# Nanobody mutations against a SAM domain-containing protein

The target is a SAM domain-containing protein from Euteleostomi: MQVSSCPAGSDRRDASRQSGRDPSSWTVEDVMQFVREADPQLGPHADLFRKHEIDGKALLLLRSDMMMKYMGLKLGPALKLSYHIDRLKQGKF

The starting nanobody, numbered sequentially along its chain: QVQLVESGGGLVQAGDSLRLSCAASGRLLLILAMGWFRQAPGKERERVASIKWFDGSTDYADSVKGRFTISRDNAKRTLYLQMNTLKPEDTAVYYCAAAYLFEWKYWGQGTQVTVSS

A model of the two together, with the target as the first chain:
């Protein structure tokens, strides 16, 4: 049995490359990736989530009326985002 | 960006047990579930078992409930399927799959399981 493995010397912290994570633990960057990937039509709105510092916990609290009133989203995108957020909460596939 | 490699398939006799493994590599961001599917010749692929990251819940096809157990080891990025009390009707190619967001997007090459009577 050999114990002379090369040490892992990287200090990069990119949790997105290691394992899946609970949505409530997502960073703002993870949330932006979700917005881009959940629906191609929502990709142009991802930067609003950085602007308003929406991390995973905030995402799960976000409602369509808040997106329209405070983030300037139109009704269509806000409803589509709410649908995808609800799917995250329900865990349906 | 996600690569899945199955192992552990083979030829066994009815009543035997077999354990399948699936090694996952690559970016696992937004992988919200993993699962095992199977496809017998001439039949549609069917879900056998799945496990969700959000709450860890498992789900099983009725035909395998009580006999098969899905589990995972996040540190090793490995998904398992323990198959007990195998029957000839379990004969199929078994696929590991990962759900990117809400779609089963990533698939392994499959591993053959053959159960003889």
């Amino acid at each position: 049995m050999q114990v002379s493995s090369c040490p892992a010397g990287s200090d990069r912290r990119d949790a997105s490359r290691q394992s899946g994570r609970d949505p409530s633990s997502w960073t703002v960057e993870d949330v932006m990736q979700f917005v881009r990937e959940a629906d191609p039509q929502l990709g142009p709105h991802a930067d609003l989530f950085r602007k308003h510092e929406i991390d995973g916990k905030a995402l799960l609290l976000l409602r369509s009326d808040m997106m329209m009133k405070y983030m300037g989203l139109k009704l269509g995108p806000a409803l589509k985002l709410s649908y995808h957020i609800d799917r995250l909460k329900q865990g349906k596939f | 960006q996600v690569q899945l490699v199955e192992s552990g398939g083979g030829l066994v006799q009815a009543g035997d047990s077999l354990r399948l493994s699936c090694a996952a590599s690559g970016r696992l961001l937004l992988i919200l579930a993993m699962g095992w599917f199977r496809q017998a010749p001439g039949k549609e692929r069917e879900r056998v078992a799945s496990i969700k990251w959000f709450d860890g819940s498992t789900d099983y096809a009725d035909s395998v409930k009580g006999r098969f157990t899905i589990s995972r080891d996040n540190a090793k990025r490995t998904l398992y399927l323990q198959m007990n009390t195998l029957k000839p009707e379990d004969t199929a190619v078994y696929y590991c799959a990962a759900a990117y967001l809400f779609e089963w997007k990533y698939w392994g090459q499959g591993t053959q399981v053959t159960v003889s009577s």

All structures and binding effects here are computed, not measured, and may be mistaken.

## Round 1

Problem: What do Leu29→Ser in CDR1 and Lys52→Leu in CDR2 do to the starting nanobody?

Solution: They are predicted to be tolerated, with no clear gain. Ser29 gives up leucine's packing against target Asp30 and Gln33, while Leu52 keeps target Gly91 and adds Phe93. The pose shifts, and losses may offset gains. The start remains the best design so far.

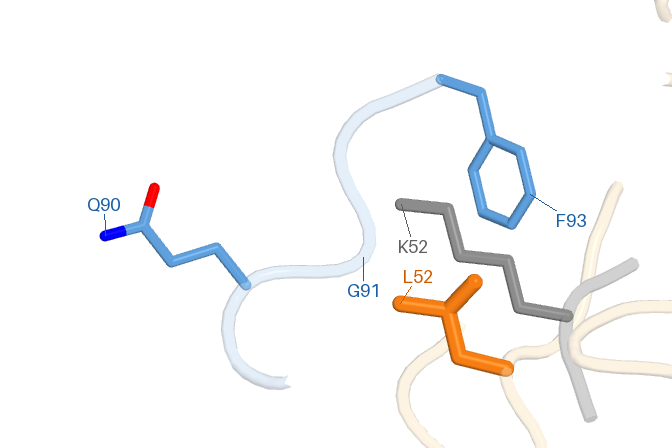
Lys52→Leu with target Gln90, Gly91 and Phe93, showing the old side chain in gray, the new in orange and target residues in blue. Dashes in these pictures mark polar contacts in a single prediction; only those that persist from model to model count as bonds in the text.

## Round 2

Problem: How does the start respond to Leu32→Met and Phe54→Asp?

Solution: The modelled interaction gets weaker, and both are dropped. Leu32 rests against target Leu88 and Phe93, and Phe54 against target Asp22 and Pro23. Aspartate might repel Asp22, but the variant has no reliable pose to confirm this.

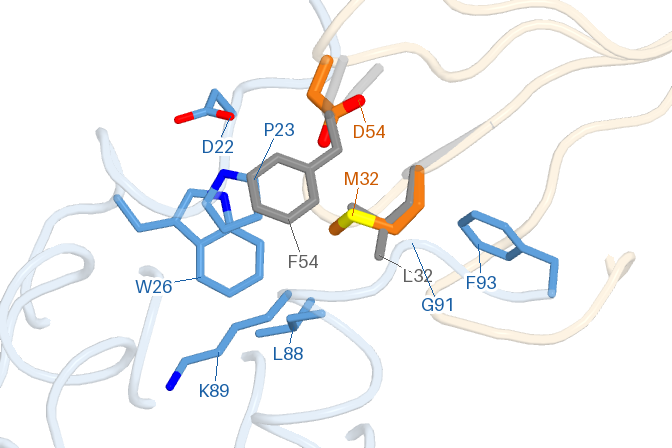
Phe54→Asp and Leu32→Met, overlaid on the earlier pose, with target Asp22, Pro23, Leu88 and Phe93.

## Round 3

Problem: What follows from Leu29→Tyr with Tyr100→Asn in CDR3?

Solution: The pair is expected to hurt badly and is discarded. Leu29 touches target Asp30 and Gln33, and Tyr100 lies against target Glu37. No dependable pose emerges, though added bulk at 29 or the lost ring at 100 could be responsible.

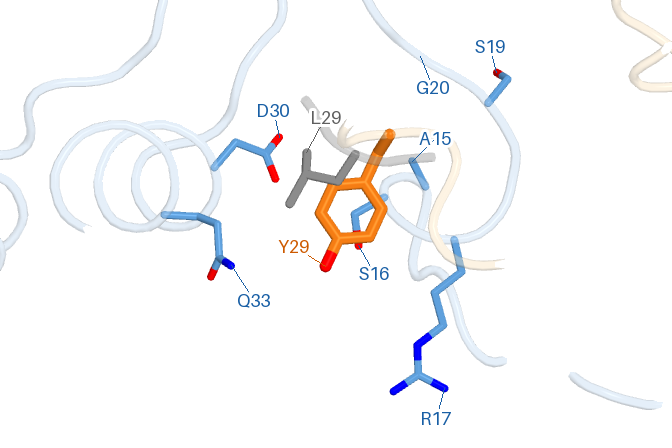
Leu29→Tyr, overlaid on the earlier pose, with target Gly20, Asp30 and Gln33.

## Round 4

Problem: How do Leu30→Phe, Leu101→Phe and Glu103→Lys fare together?

Solution: They are predicted to be advantageous, giving a new best design so far. Phe101 covers target Trp26, Gln33, Phe34 and Glu37, the patch formerly held by Leu30, while Phe30 meets target Trp26, Asp30 and Gln33. Broad rings plausibly suit this partly aromatic surface, outweighing binder Trp53's lost hydrogen bond to target Gly20. Position 103 makes no stable contact before or after, and no single mutation can take the credit.

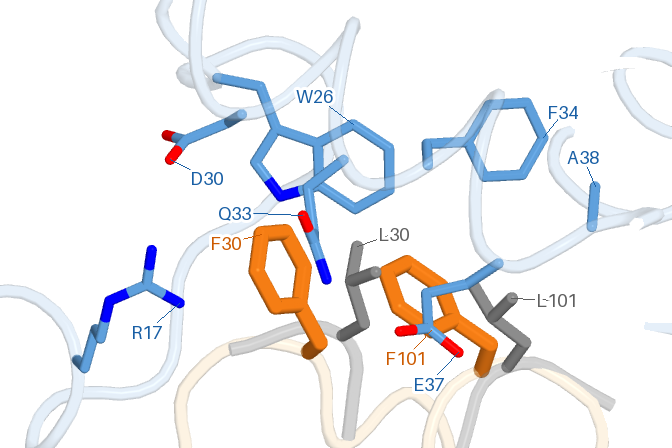
Leu101→Phe and Leu30→Phe with target Trp26, Asp30, Gln33, Phe34 and Glu37.

## Round 5

Problem: What happens when the round 4 design receives Phe54→Arg and Phe102→Glu?

Solution: The modelled interaction gets much weaker, so neither is kept. Phe54 contacts target Asp22 and Pro23, and Phe102 nestles among target Phe34, Arg87, Leu88 and Phe93. Two rings give way to charges at once, but without a trustworthy pose the cause stays open.

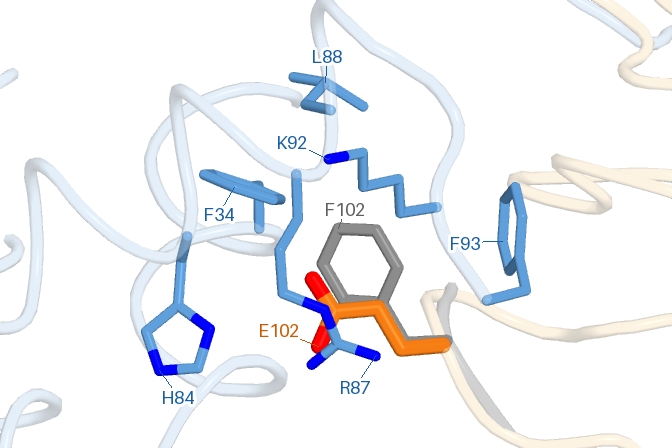
Phe102→Glu, overlaid on the earlier pose, with target Phe34, His84, Arg87 and Phe93.

## Round 6

Problem: What is the effect of Arg27→Tyr and Ala99→Val?

Solution: They are predicted to be severely damaging and are set aside. Arg27 only grazes target Arg17 and Gln18, while Ala99 sits against target Phe93. Branched valine may crowd that ring, although the variant cannot be placed with confidence.

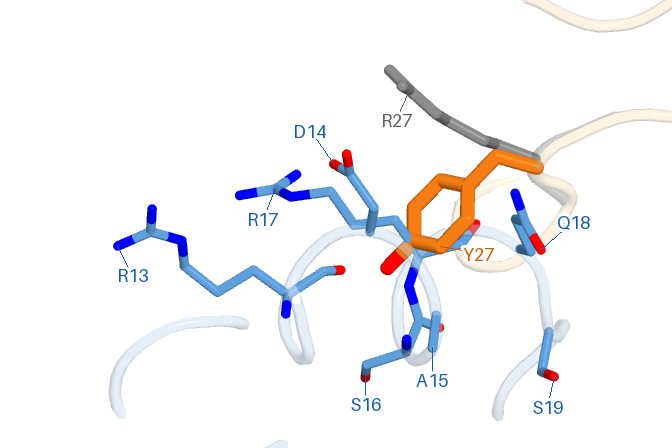
Arg27→Tyr, overlaid on the earlier pose, with target Arg17 and Gln18.

## Round 7

Problem: How do the CDR1 mutations Phe30→Ile and Ala33→Leu perform?

Solution: Together they are expected to hurt greatly, and the round 4 design stays. Isoleucine removes the ring lying on target Trp26, Asp30 and Gln33, and leucine adds bulk where Ala33 meets target Phe93. Either might spoil the fit; no reliable pose distinguishes them.

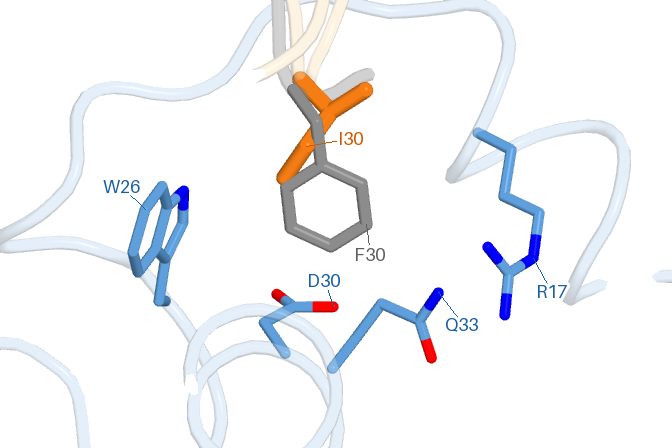
Phe30→Ile, overlaid on the earlier pose, with target Trp26, Asp30 and Gln33.

## Round 8

Problem: What comes of Leu28→Val with Leu32→Ile?

Solution: The modelled interaction weakens sharply, and both are rejected. Leu28 makes a backbone hydrogen bond with target Gln18 and touches Ser19, while Leu32 lies against target Trp26 and Phe93. Both replacements branch nearer the backbone and might distort CDR1, but the pose is too uncertain to tell.

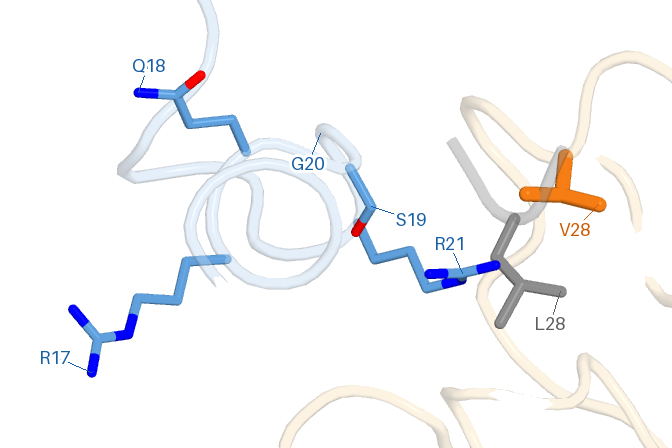
Leu28→Val with target Gln18, Ser19 and Gly20.

## Round 9

Problem: How does CDR3 take Ala99→Leu and Tyr100→Phe?

Solution: The pair is predicted to be damaging and is not retained. Position 99 still touches target Phe93, and position 100 still touches target Glu37, so the contacts do not explain the decline.

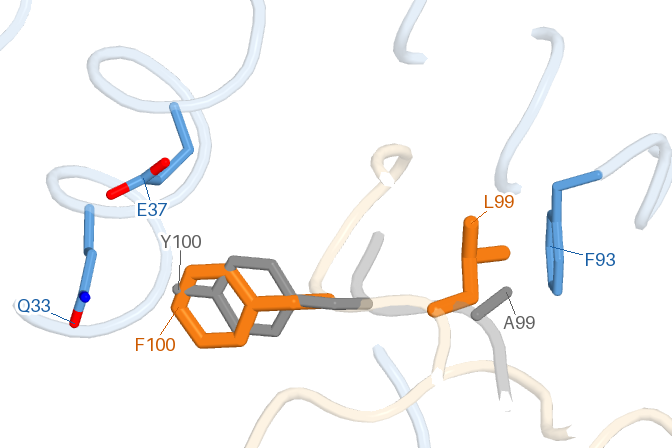
Tyr100→Phe and Ala99→Leu with target Gln33, Glu37 and Phe93.

## Round 10

Problem: What results from Leu29→Ile, Leu32→Ser and Tyr100→Arg?

Solution: The set is expected to hurt, leaving the round 4 design ahead. Arg100 turns the packing against target Glu37 into a salt bridge. However, position 29 loses target Arg21, Ser32 loses target Trp26 and Phe93, and binder Phe102 leaves target Phe34. The lost packing may outweigh the charge pair and a few new contacts elsewhere.

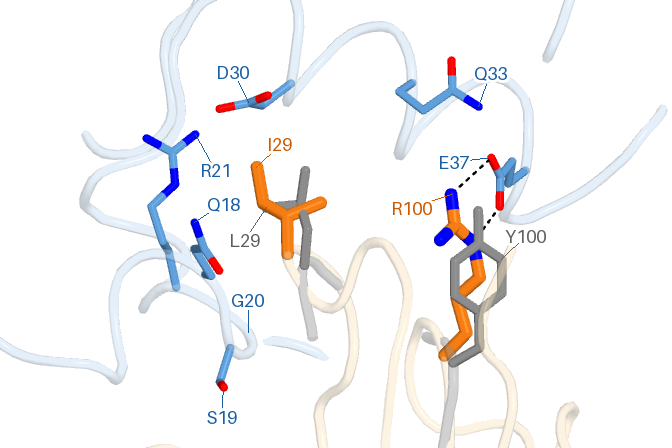
Leu29→Ile and Tyr100→Arg with target Gln18, Arg21 and Glu37.

## Round 11

Problem: Where do Leu29→Phe and Tyr100→Ser lead?

Solution: The modelled interaction becomes far weaker, and neither carries forward. Leu29 contacts target Arg21, and Tyr100 target Glu37. As in round 3, a ring arrives at 29 while one leaves 100, and no dependable pose separates their effects.

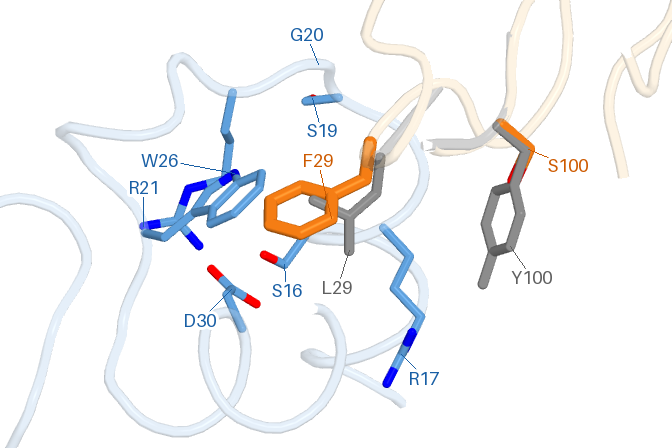
Leu29→Phe and Tyr100→Ser, overlaid on the earlier pose, with target Gly20, Arg21 and Asp30.

## Round 12

Problem: What do Gly26→Val, Phe101→Asn and Phe102→Met do together?

Solution: They are predicted to be highly damaging and are discarded. Gly26 merely brushes target Gln18, but the two phenylalanines between them cover target Trp26, Phe34, Leu88 and Phe93. Small, polar Asn101 probably cannot replace its ring's packing, though the pose is unresolved.

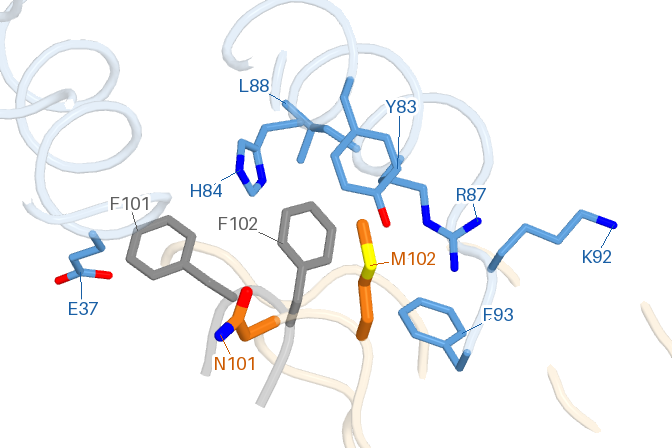
Phe102→Met and Phe101→Asn with target Glu37, Arg87, Leu88 and Phe93.

## Round 13

Problem: How does the design respond to Phe30→Pro and Phe101→Trp?

Solution: These are expected to hurt severely, so both phenylalanines stay. Each of those rings contacts target Trp26 and Gln33. Proline restricts the backbone and tryptophan needs more room, which are possible explanations in the absence of a credible pose.

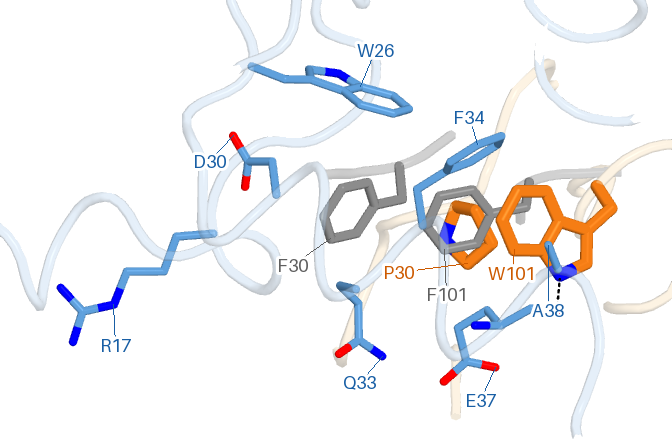
Phe101→Trp and Phe30→Pro with target Trp26, Gln33, Phe34 and Glu37.

## Round 14

Problem: What is the effect of Lys52→Asn with Phe102→Glu?

Solution: The modelled interaction gets stronger, making this the best design so far. Glu102 trades some hydrophobic packing for a salt bridge with target Arg87 and a hydrogen bond to His84, while still touching Phe93. Asn52 loses lysine's hydrogen bond to the target Gln90 backbone, and binder Asp59 gains contact with target Lys92. An acid plausibly suits this basic patch, yet Glu102 also appears in the round 5 setback, so its value seems to depend on accompanying mutations.

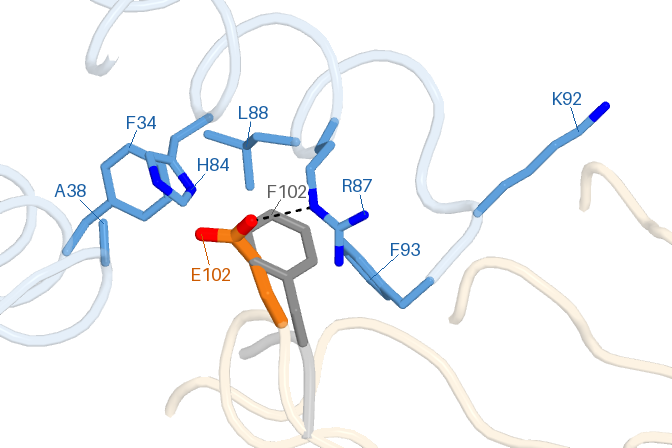
Phe102→Glu with target His84, Arg87 and Phe93.

## Round 15

Problem: How does the round 14 design fare with Arg27→Asn, Leu32→Asn and Trp104→Ile?

Solution: The trio is predicted to be very damaging and is dropped. It removes a like-charge pairing with target Arg17, but also replaces Leu32, which touches target Pro23, Trp26 and Phe93, and Trp104, which also touches Phe93. Lost nonpolar cover may dominate, though no firm pose is found.

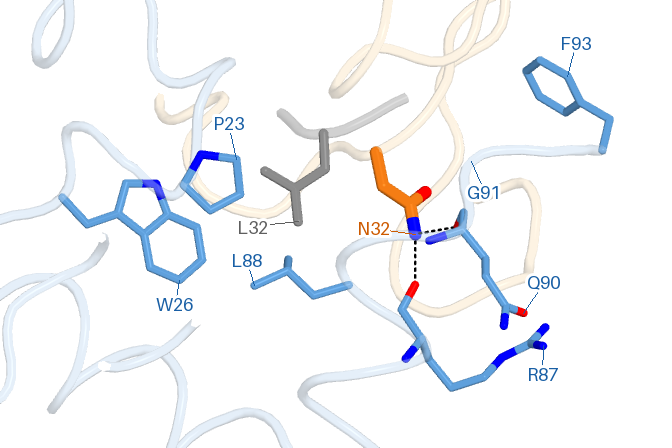
Leu32→Asn with target Pro23, Trp26 and Phe93.

## Round 16

Problem: What follows from Leu29→Ile, Phe54→Tyr and Phe101→Leu?

Solution: The modelled interaction gets much weaker, and none is kept. Leu29 makes a backbone hydrogen bond with target Arg17, Phe54 spans target Gly20 to Pro23, and Phe101 covers the target Trp26 and Phe34 patch. Leu101 reverses part of round 4, but with no secure pose the blame cannot be assigned.

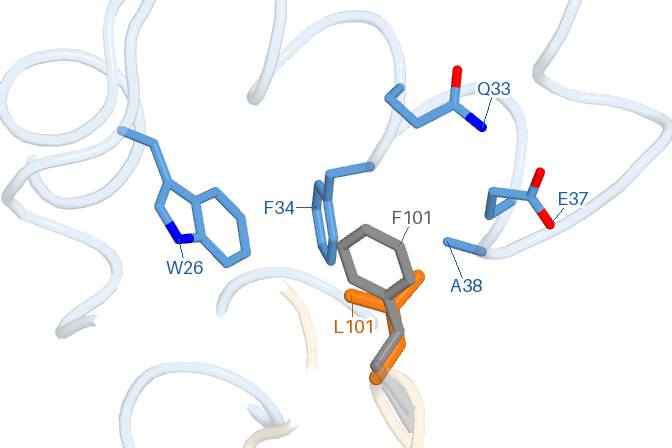
Phe101→Leu with target Trp26, Gln33, Phe34 and Glu37.

## Round 17

Problem: How do Arg27→Ile, Leu32→Ile and Phe101→Tyr perform?

Solution: They are expected to hurt substantially, and the round 14 design stands. Arg27 lies near target Arg17, while Leu32 and Phe101 both contact target Trp26. A changed branch point or an added hydroxyl might disturb that packing, but the variant's placement is unreliable.

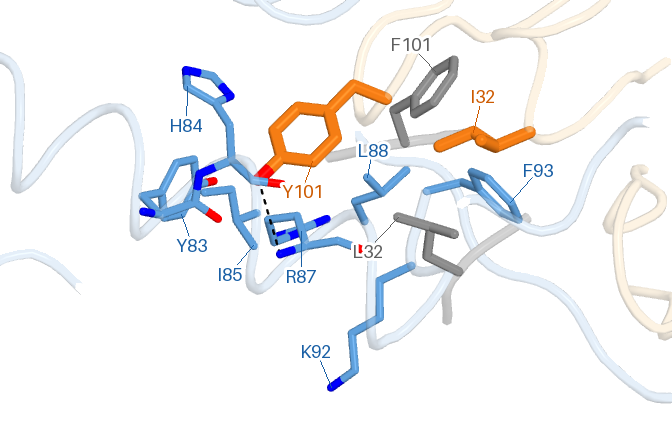
Phe101→Tyr and Leu32→Ile with target His84, Arg87, Leu88 and Phe93.

## Round 18

Problem: What happens with Leu28→Phe and Phe54→Arg?

Solution: The pair is predicted to be advantageous and is kept. Phe28 only skims target Ser19, losing Leu28's backbone hydrogen bonds to target Arg17 and Gln18, while binder Phe30 gains target Gly20 and binder Leu32 gains target Arg21. Position 54 narrows its contacts to target Asp22, whose charge may suit arginine, although no salt bridge is seen. Arg54 and Glu102, unfavorable together in round 5, now coexist alongside Phe28 and Asn52, which suggests that context matters.

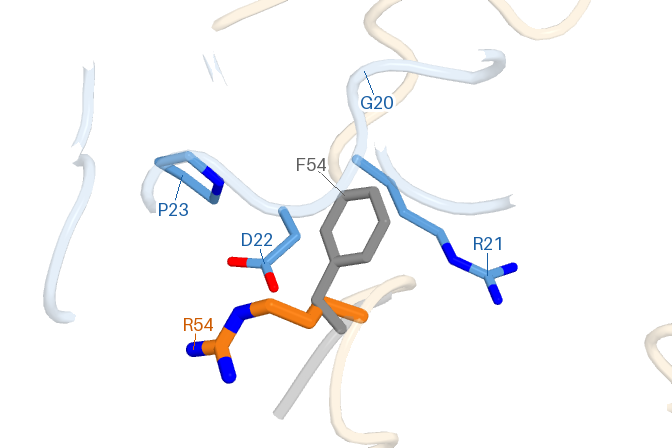
Phe54→Arg with target Gly20, Arg21, Asp22 and Pro23.

## The final design

The round 18 design is the best overall, with a confidently modelled interface and a far stronger predicted interaction than the start. It carries Leu28→Phe, Leu30→Phe, Lys52→Asn, Phe54→Arg, Leu101→Phe, Phe102→Glu and Glu103→Lys.

Its sequence: QVQLVESGGGLVQAGDSLRLSCAASGRFLFILAMGWFRQAPGKERERVASINWRDGSTDYADSVKGRFTISRDNAKRTLYLQMNTLKPEDTAVYYCAAAYFEKWKYWGQGTQVTVSS

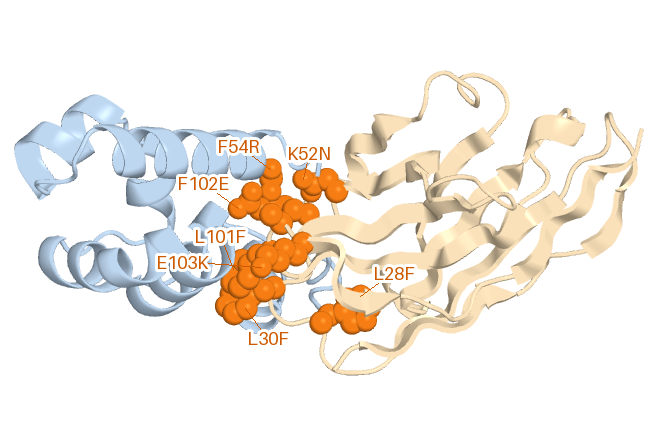
The whole final complex, with the target pale blue, the binder pale orange and side chains that differ from the start as orange spheres.

## What this target wants from a binder

The predictions favor nonpolar cover over the target's Trp26, Phe34 and Phe93. Binder Phe30 and Phe101 share Trp26, with Phe101 also reaching Phe34. Binder Leu32 spans Trp26 and Phe93, small Ala33 and large Trp104 also meet Phe93, and Tyr100 rests on target Glu37.

Around this core, the models favor complementary charges: binder Glu102 by target His84 and Arg87, Asp59 by target Lys92 and, more tentatively, Arg54 by target Asp22.

They disfavor replacing Leu32, Tyr100 or the phenylalanines at 30 and 101, even conservatively, and enlarging Ala33 or Ala99. Every round combines mutations, so these preferences are inferences, and a substitution disfavored in one setting may be favored in another.